How a Nanobody Grips the Strands of a DUF3024 Domain

Our target is a DUF3024 domain-containing protein from Chloroflexota, and our binder is a nanobody, a single antibody domain that reaches its target mostly through three loops, CDR1, CDR2 and CDR3. Everything said here about structure and binding is computed from models; none of it has been tested in the laboratory.

The target sequence: MNPTEYLIVIKTTIVANPIIASHQITRQRSSDYDAYIRVIASFIDNSRLEIMEYARITVEDDMELTRYSYHWMDSDNNLLIRWDNAEHYPDLPNFPYHLHDGDEKNVVPGEPMNISRVLDLIAERLEK

The starting nanobody: DVQLVESGGGLVQAGGSLRVSCAASGRTDSLLYMGWFRQAPGKEREFVAAIDLLFKDTYYADSVKGRFTISRDSAKNTVYLQMNSLKPEDTAVYYCAASVRLLGSRAPRAELYDYWGQGTQVTVSS

The predicted pose of the binder on its target:
Amino acid sequence: MNPTEYLIVIKTTIVANPIIASHQITRQRSSDYDAYIRVIASFIDNSRLEIMEYARITVEDDMELTRYSYHWMDSDNNLLIRWDNAEHYPDLPNFPYHLHDGDEKNVVPGEPMNISRVLDLIAERLEK
Amino acid sequence: DVQLVESGGGLVQAGGSLRVSCAASGRTDSLLYMGWFRQAPGKEREFVAAIDLLFKDTYYADSVKGRFTISRDSAKNTVYLQMNSLKPEDTAVYYCAASVRLLGSRAPRAELYDYWGQGTQVTVSS
């Protein structure tokens, strides 16, 4: 998969997801070696997700998601959950993968995320 | 570890121009955003401008749009703030800040910046 194909997969994943009421791609860029995309998605409950991904091609011609931020917020822009891999909490289990649950300072160890996993987690929470 | 050093502050008359710069050194490979905040005496620190270091997206406070321009020299790990049409209200200490996070629309949120410079004084006389 090349960087341009990676962006198509991300955009297709967003368009195909039934909990997303609307979205806007605010930035996208690809080269021979990397891809960047920023999307604001609105859900059926008026909450929003800011999706930011930076991915690079590997030596085996696969795409690696190296940096991400998935920032989920309510209609007033209050943080619900953010999943990211910023290298800011080196002492947490599973560094650098973490999430902020309800409060910027409530940092919890996480797992590697991608847009499909984040959207699945959000869908589960919206059904409750 | 990252160090940020501002320079280029000074005294300028209203309507004039000034350029401040911020040089980043140390482990700068992890930086994704750099920006400028300012603080006038007796006021809270406020956002001025920020730039995404990978894709060069820029963000501005409404009060400076059209007058200030943030830019980057990647060869020197340096960001600049070109300030035109300066007003007395622009008088403040200007702080450089940097983040290892992807900020996007959250670029104005000072608490998301990991490293801060010591500031440079900008004074606009009437």
């Amino acid at each position: 998969m090349n960087p341009t194909e990676y962006l198509i997969v991300i955009k297709t994943t967003i368009v195909a997801n039934p909990i997303i009421a609307s979205h806007q791609i605010t930035r996208q860029r690809s080269s021979d070696y990397d891809a960047y995309i920023r999307v604001i998605a609105s859900f059926i409950d008026n909450s929003r997700l800011e999706i930011m991904e930076y991915a690079r091609i590997t030596v085996e011609d696969d795409m690696e998601l190296t940096r991400y931020s998935y920032h989920w917020m309510d209609s007033d822009n209050n943080l619900l959950i953010r999943w990211d891999n910023a290298e800011h909490y080196p002492d947490l289990p599973n560094f650098p993968y973490h999430l902020h649950d309800g409060d910027e300072k409530n940092v919890v160890p996480g797992e590697p995320m991608n847009i499909s996993r984040v959207l699945d987690l959000i869908a589960e929470r919206l059904e409750k | 570890d990252v160090q940020l050093v501002e320079s280029g502050g000074g005294l300028v008359q209203a309507g004039g121009s000034l350029r401040v710069s911020c040089a980043a050194s140390g482990r700068t490979d992890s930086l994704l955003y750099m920006g400028w905040f300012r603080q006038a005496p007796g006021k809270e620190r406020e956002f001025v401008a920020a730039i995404d270091l990978l894709f060069k997206d820029t963000y501005y406070a409404d009060s400076v749009k059209g007058r200030f321009t943030i830019s980057r020299d990647s060869a020197k790990n340096t960001v600049y703030l070109q300030m035109n049409s300066l007003k007395p209200e622009d008088t403040a200490v200007y702080y450089c800040a940097a983040s290892v996070r992807l900020l996007g629309s959250r670029a104005p949120r000072a608490e998301l910046y990991d490293y801060w410079g010591q500031g440079t004084q900008v004074t606009v006389s009437s």

Residues are numbered straight along each chain, not by an antibody scheme. How does the starting design sit? It lies mainly across target strands, with CDR3 also reaching nearby loops. In CDR1, Leu32 rests on the target's Arg67. In CDR2, Asp52 hydrogen-bonds to Tyr36, Leu54 and Phe55 cover Tyr54, and Asp57 forms a salt bridge with Arg27. In CDR3, Leu102 lies against Met52, Arg67 and Tyr68, Ser105 hydrogen-bonds to Glu50, and Asp114 meets His88. Arg106 and Arg109 form salt bridges with Glu50 and Glu104. The target surface is thus rich in arginine, with aromatic patches and a few acidic spots. This design is our first baseline.

What happens if both ends of this contact area gain negative charge? The first variant carries Leu32Glu, where the leucine leans on Arg67, and Ser105Asp, where the serine hydrogen-bonds to Glu50 through both backbone and side chain. Computed binding goes down, and the baseline stays. The model no longer settles on a trustworthy pose, so we cannot read new contacts. A likely contributor is Asp105, whose negative charge would face the like charge of Glu50.

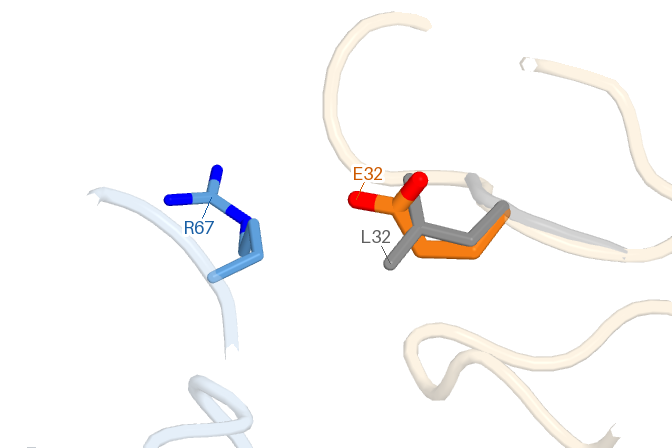
Leu32Glu in CDR1, laid onto the earlier design's pose, with the old side chain in gray, the new one in orange and the target's Arg67 in blue. These views use one predicted model apiece and draw its polar contacts as dashes; some don't hold up in repeat predictions, and the text doesn't count them.

Can the binder's acidic residues be exchanged for neutral ones? The next variant has Asp57Tyr, replacing the salt-bridge partner of Arg27, and Asp114Thr, replacing a residue that hydrogen-bonds to His88 and lies against it. It ranks far lower, so the baseline is unchanged. Again there is no dependable pose to inspect. The pair removes two negative charges from a binder facing several target arginines, which probably hurts, though we cannot divide the blame.

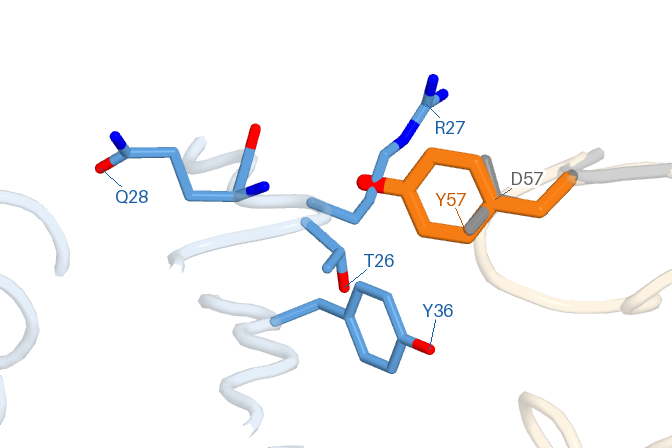
Asp57Tyr in CDR2, laid onto the earlier design's pose, near the target's Thr26, Arg27, Gln28 and Tyr36.

Suppose we move bulk from one loop to another. Tyr33Leu trims a CDR1 residue that only grazes Tyr36 and Met52, while Ser105Tyr enlarges the serine bonded to Glu50. How does the prediction respond? The variant comes out far behind, and the baseline holds. Its modeled pose is uncertain. Tyrosine is much larger than serine, so crowding near Glu50 is a plausible cause, but Tyr33Leu may share in the loss.

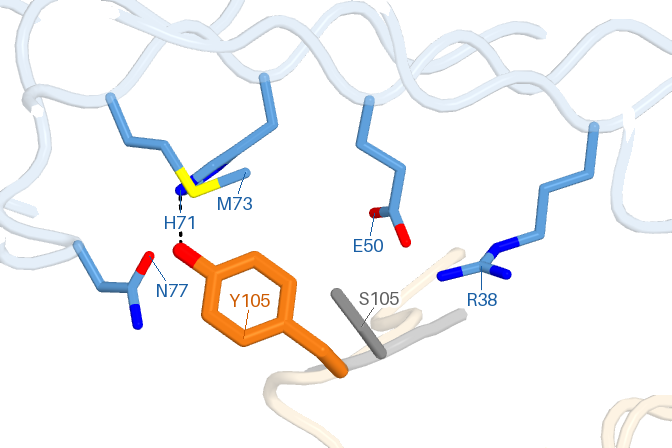
Ser105Tyr in CDR3, near the target's Arg38, Glu50, His71, Met73 and Asn77.

And if the bulk is added at two positions that make only light contact? Tyr33Trp changes the same CDR1 residue, and Leu103Tyr changes a CDR3 leucine that brushes Glu50 and Met52. The variant ranks lower, and we keep the baseline. No reliable pose emerges, so the contacts do not explain the drop. Both new side chains are larger than the old, and there may be little room for them.

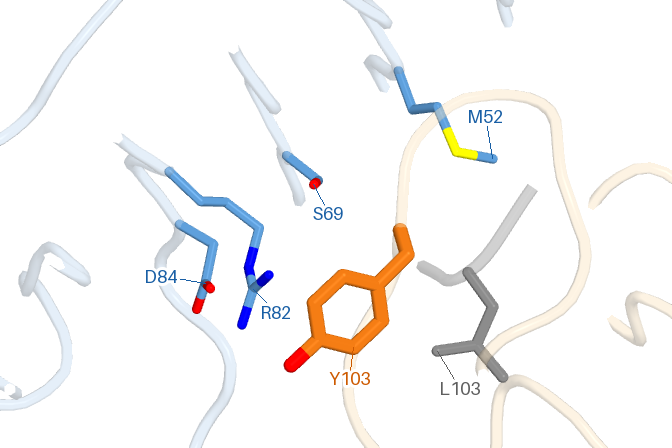
Leu103Tyr in CDR3, laid onto the earlier design's pose, near the target's Met52, Ser69, Arg82 and Asp84.

What does serine do in place of a charged residue and a greasy one? Asp52Ser alters the partner of Tyr36, and Val100Ser alters a CDR3 residue lying lightly along Ala86, Glu87 and His88. Computed binding falls by a large margin, and the baseline remains. The pose is not one we can trust. Serine lacks both aspartate's charge and valine's greasy surface, so either site could be weakened.

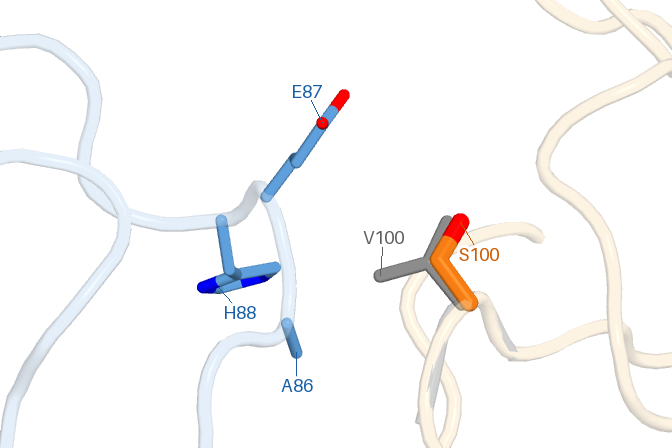
Val100Ser in CDR3, laid onto the earlier design's pose, near the target's Ala86, Glu87 and His88.

Now a broader change: are similar side chains interchangeable? Leu32Tyr replaces the leucine on Arg67. Phe55Leu replaces a phenylalanine that lies on Arg29, Tyr36 and Tyr54 while its backbone bonds to Arg27. Arg106Lys replaces the partner of Glu50 and Ser69, which also touches His71, and Leu112Met replaces a light neighbor of Arg82 and Glu104. The variant lands far below the baseline, which stands. With four mutations and no firm pose, we cannot name the culprit. Even a swap that keeps its positive charge, Arg106Lys, cannot be cleared or convicted.

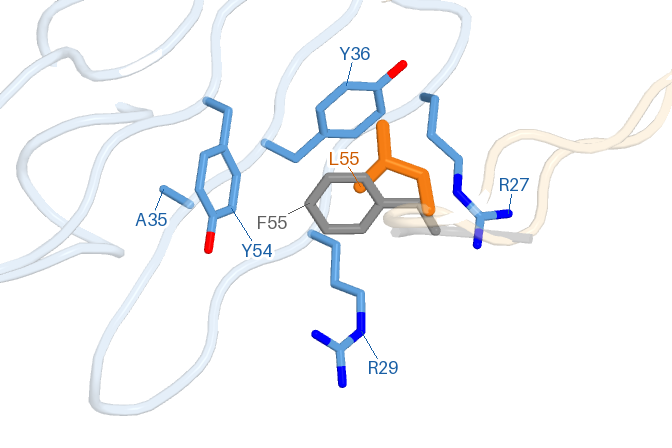
Phe55Leu in CDR2, laid onto the earlier design's pose, near the target's Arg27, Arg29, Ala35, Tyr36 and Tyr54.

What if a charged side chain is simply shortened? Lys56Gly removes a CDR2 lysine with no steady target contact. Arg101Ser replaces a CDR3 arginine that touches Ala86 and His88 and hydrogen-bonds to His88, but also sits close to the like-charged Arg82. This variant comes out ahead in the prediction and becomes the new baseline. Ser101 now only grazes Ala86, and Gly56 still has no steady contact. Fewer contacts, yet a better rank: relief from positive charge beside Arg82 is a reasonable inference, although Lys56Gly may also help.

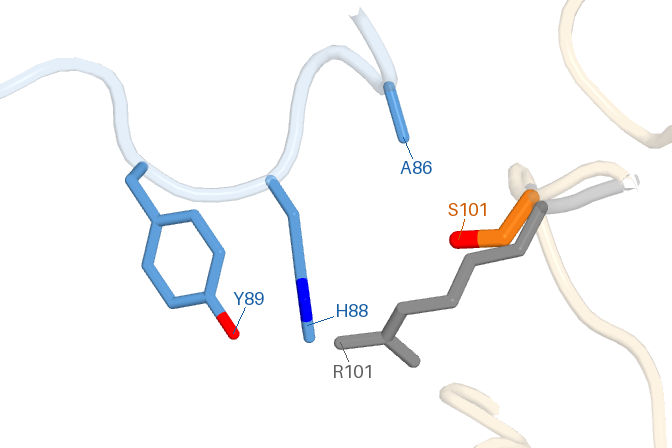
Arg101Ser in CDR3, near the target's Ala86, His88 and Tyr89.

With Ser101 in place, can greasy residues take over more of the surface? Phe55Met changes the residue over Arg29, Tyr36 and Tyr54. Ser101Phe changes the serine grazing Ala86. Arg106Ala removes an arginine that now bonds to Ser69 and touches His71 and Arg82, and Arg109Tyr removes the salt bridge to Glu104. Computed binding drops sharply, and the baseline is kept. The model offers no dependable pose. Losing Arg109's positive charge opposite Glu104 may matter, but four changes arrive together.

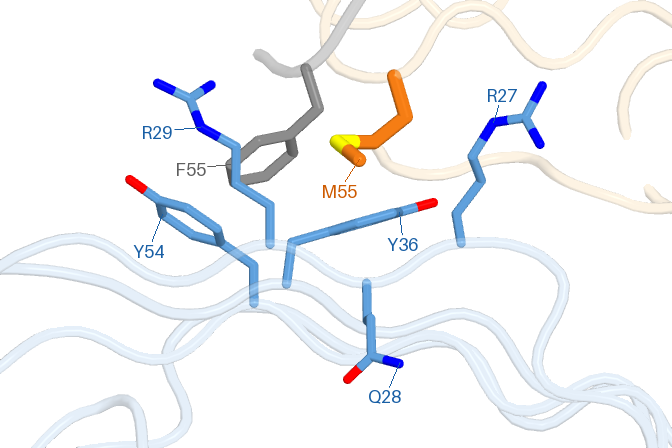
Phe55Met in CDR2, near the target's Arg27, Gln28, Arg29, Tyr36 and Tyr54.

Can we redistribute size along the loops? Asp52Leu replaces the partner of Tyr36, and Leu102Ala cuts back the leucine on Met52, Arg67 and Tyr68. Gly104Tyr fills a spot lightly touching Arg38, Glu50 and Met52, while Leu112Trp enlarges the light neighbor of Arg82 and Glu104. The result ranks far lower, leaving the baseline alone. No clear pose is predicted. Alanine offers much less greasy surface than leucine, one likely loss among several possible ones.

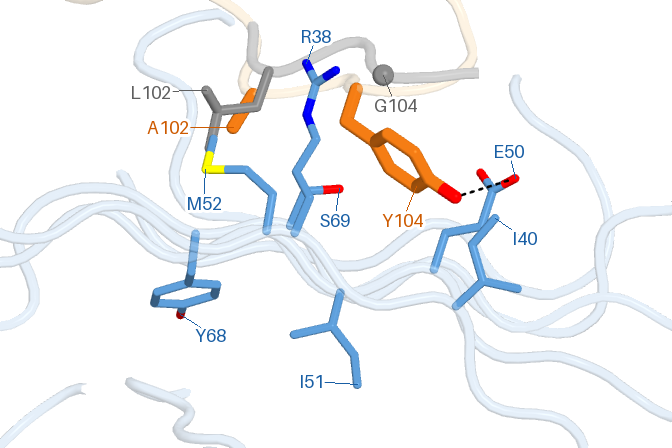
Leu102Ala and Gly104Tyr in CDR3, near the target's Arg38, Ile40, Glu50, Ile51, Met52, Tyr68 and Ser69.

What if the aromatic residue at 55 becomes larger still? Phe55Trp changes the side chain over Arg29, Tyr36 and Tyr54, and Arg106Gln changes the one bonded to Ser69 and resting on His71 and Arg82. Computed binding is essentially level, so the baseline does not move. Trp55 covers the same three residues, though the backbone bond to Arg27 is no longer seen. Gln106 keeps only His71, while Ser101 gains a hydrogen bond to His88. Tryptophan is also aromatic and large, which fits the preserved contacts.

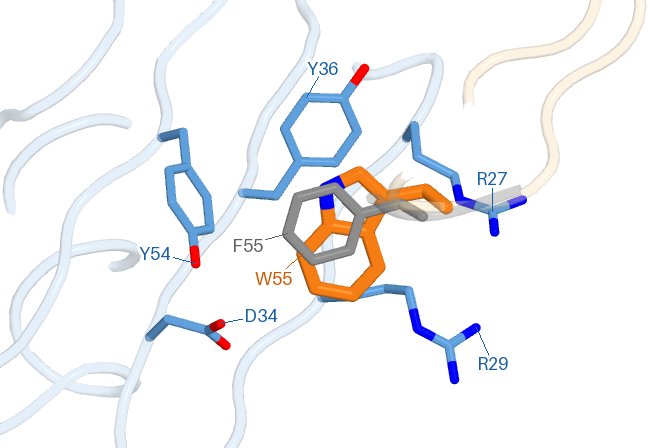
Phe55Trp in CDR2, near the target's Arg27, Arg29, Asp34, Tyr36 and Tyr54.

Does His88 need a polar partner, or only something to lean on? Asp114Ile tests the aspartate that does both, alongside Tyr59Gln, where the tyrosine barely meets Arg38. The variant ranks far below the baseline, which stays. Ile114 still rests on His88 but loses the hydrogen bond, as a purely greasy side chain must. The whole pose also shifts: Val100 moves onto His88, and Arg106 regains its salt bridge with Glu50. Those gains do not rescue the prediction.

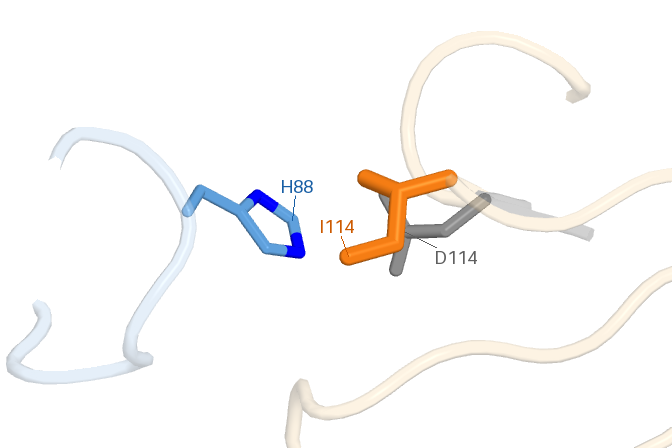
Asp114Ile in CDR3, near the target's His88.

Could a polar residue serve better beside Arg67? Leu32Asn replaces the leucine there, and Arg106Tyr replaces the arginine touching Ser69, His71 and Arg82. Computed binding goes down, and the baseline holds. Asn32 does gain a hydrogen bond to Arg67, and Tyr106 lies on His71 and Met73. But the pose shifts, with Val100 now on His88 and Leu112 on Glu104. The contacts do not explain the lower rank; they do remind us that an added hydrogen bond guarantees nothing.

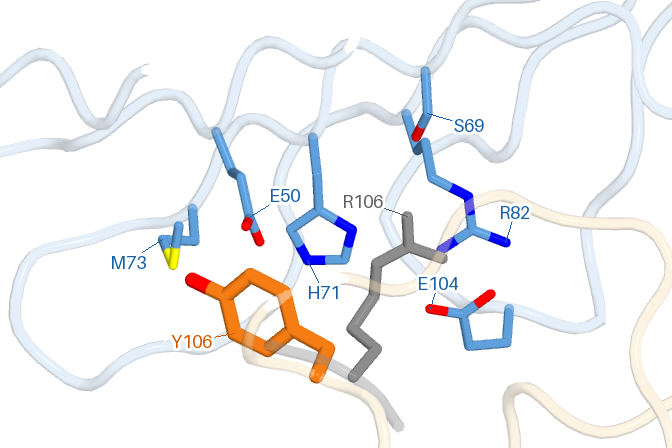
Arg106Tyr in CDR3, near the target's Glu50, Ser69, His71, Met73, Arg82 and Glu104.

How much side chain do positions 55 and 106 really need? Phe55Val shrinks the residue over Arg29, Tyr36 and Tyr54, and Arg106Ser shortens the one reaching Ser69, His71 and Arg82. The variant ranks higher and is our new baseline. Val55 keeps its backbone bond to Arg27 and touches Arg27, Arg29 and Tyr36, though no longer Tyr54. Ser106 just grazes His71. Elsewhere, Ser101 bonds to His88 and Leu112 meets Glu104. Valine's smaller size may suit the site, but the two mutations are not separated.

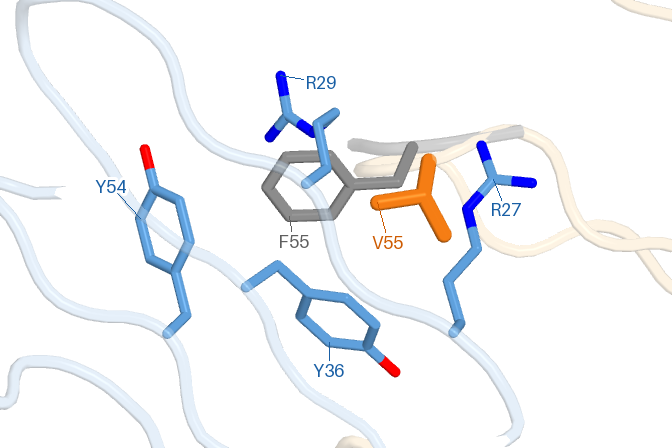
Phe55Val in CDR2, near the target's Arg27, Arg29, Tyr36 and Tyr54.

What happens when a greasy contact is given a charge? Leu54Asp alters the leucine now lying on Tyr36 and Tyr54, and Arg109Gly removes the side chain that pairs with Glu104. The prediction puts this variant far behind, so the baseline remains. Its pose is too uncertain to read. Aspartate is a poor substitute for leucine against two aromatic rings, and glycine cannot pair with Glu104; either could contribute.

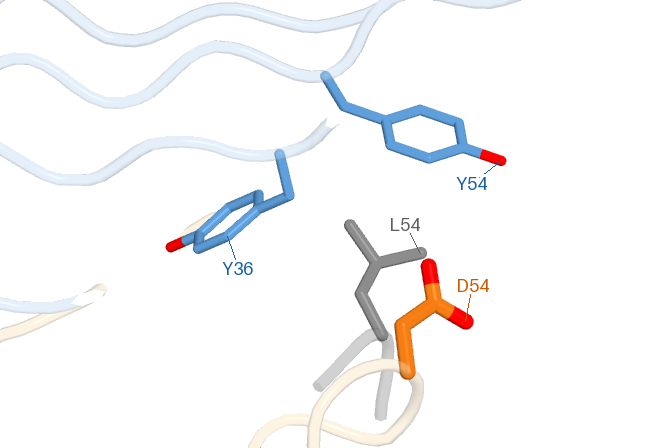
Leu54Asp in CDR2, laid onto the earlier design's pose, near the target's Tyr36 and Tyr54.

Can position 55 do without a side chain altogether? Val55Gly tests this where valine touches Arg27, Arg29 and Tyr36. With it come Leu32Val at Arg67, Leu103Met beside Glu50 and Met52, and Ser106Arg, which restores the starting residue where serine grazes His71. Computed binding goes up, giving a new baseline. Gly55 retains the backbone bond to Arg27, which needs no side chain. Arg106 again reaches Ser69, His71 and Arg82; Asp52 bonds to Tyr36, and Leu54's backbone bonds to Arg29. In exchange, Asp57's salt bridge to Arg27 is lost, as are the contacts of Arg109 and Leu112 with Glu104. The improvement belongs to the group.

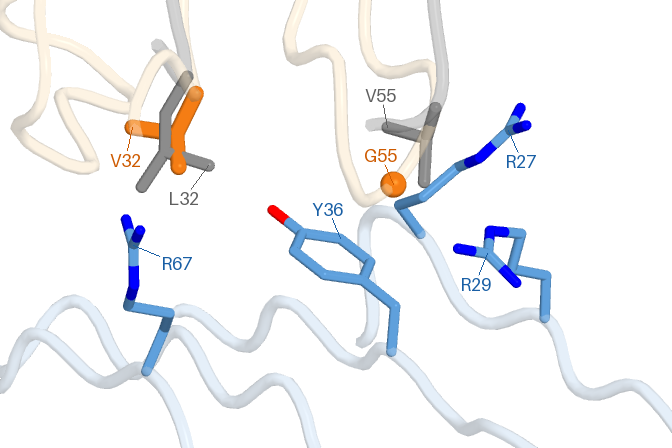
Val55Gly in CDR2 and Leu32Val in CDR1, near the target's Arg27, Arg29, Tyr36 and Arg67.

Is the restored arginine essential? Arg106Ser takes it away again, removing its reach to Ser69, His71 and Arg82, and Tyr33Asn changes a residue barely touching Met52. The variant finishes about even with the baseline, which we retain. Ser106 only skims His71, and Asn33 has no steady contact. Leu54 now lies on Tyr36, and Leu112 on Glu104. Those gains may offset what is lost, though the contacts cannot prove it.

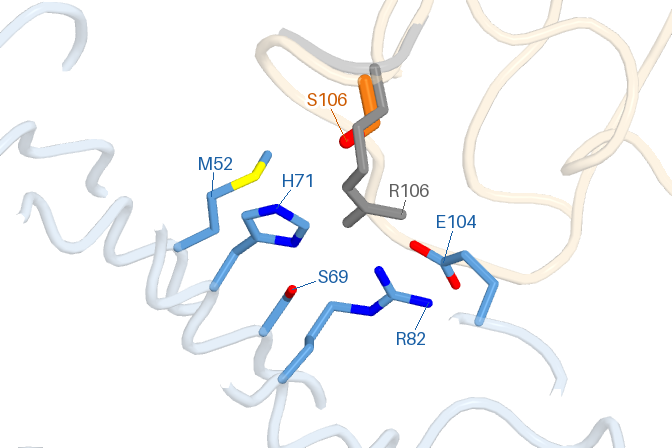
Arg106Ser in CDR3, near the target's Met52, Ser69, His71, Arg82 and Glu104.

And if position 106 becomes aromatic while CDR1 becomes greasier? Arg106Phe replaces the same arginine, and Ser30Ile replaces a serine whose backbone bonds to Arg67. The variant comes out behind, and the baseline stands. Phe106 lies on His71 and Met73. Ile30 merely skims Arg67 and Glu87, its backbone bond gone, and Ser101 loses its bond to His88. Asp57 does gain a salt bridge with Arg38. Fewer polar contacts may explain the drop, but the shares are unknown.

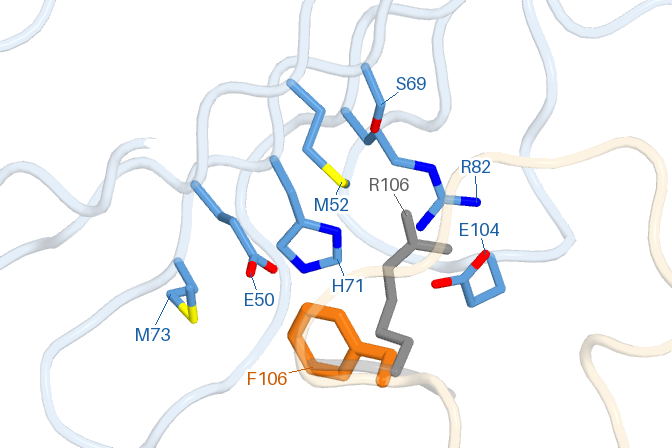
Arg106Phe in CDR3, near the target's Glu50, Met52, Ser69, His71, Met73, Arg82 and Glu104.

So which design ends on top? It is the one carrying Leu32Val, Phe55Gly, Lys56Gly, Arg101Ser and Leu103Met relative to the start, with the original Arg106. It ranks far higher than the starting design in the prediction, and its modeled interface is confident.

The best design: DVQLVESGGGLVQAGGSLRVSCAASGRTDSLVYMGWFRQAPGKEREFVAAIDLLGGDTYYADSVKGRFTISRDSAKNTVYLQMNSLKPEDTAVYYCAASVSLMGSRAPRAELYDYWGQGTQVTVSS

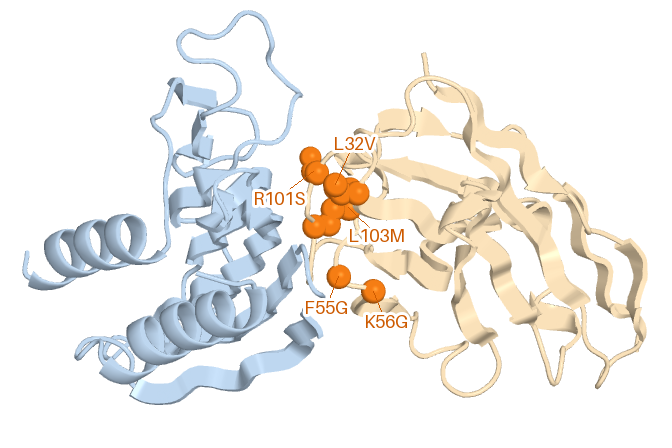
The whole final complex, with the target in pale blue, the binder in pale orange and the side chains that differ from the start as orange spheres.

What, then, does this target want from a binder? The predictions favor a small, uncharged polar residue at 105, where serine meets Glu50; variants with aspartate or tyrosine there both fall. They favor keeping aspartate at 52, 57 and 114, facing Tyr36, Arg27 and His88, since every variant that replaces one ranks far lower. They also favor greasy residues at 54 and 102, against the tyrosines, Met52 and the flat side of the surface around Arg67, and at 100, beside His88. All these losses came in company, so each lesson is a strong hint, not a proof.

Where is less more? At 55, valine and then glycine appear in improving variants, so the backbone bond to Arg27 seems to matter more than bulk. At 101, a small serine looks better than an arginine near Arg82. At 32, valine is the only replacement in an improving variant; glutamate, asparagine and tyrosine all appear in weaker ones. Position 106 is more tolerant: arginine and serine both occur in strong designs, while the variants with tyrosine or phenylalanine rank lower. The things to avoid, then, are negative charge beside Glu50, extra positive charge beside Arg82, and bulk added merely to fill space.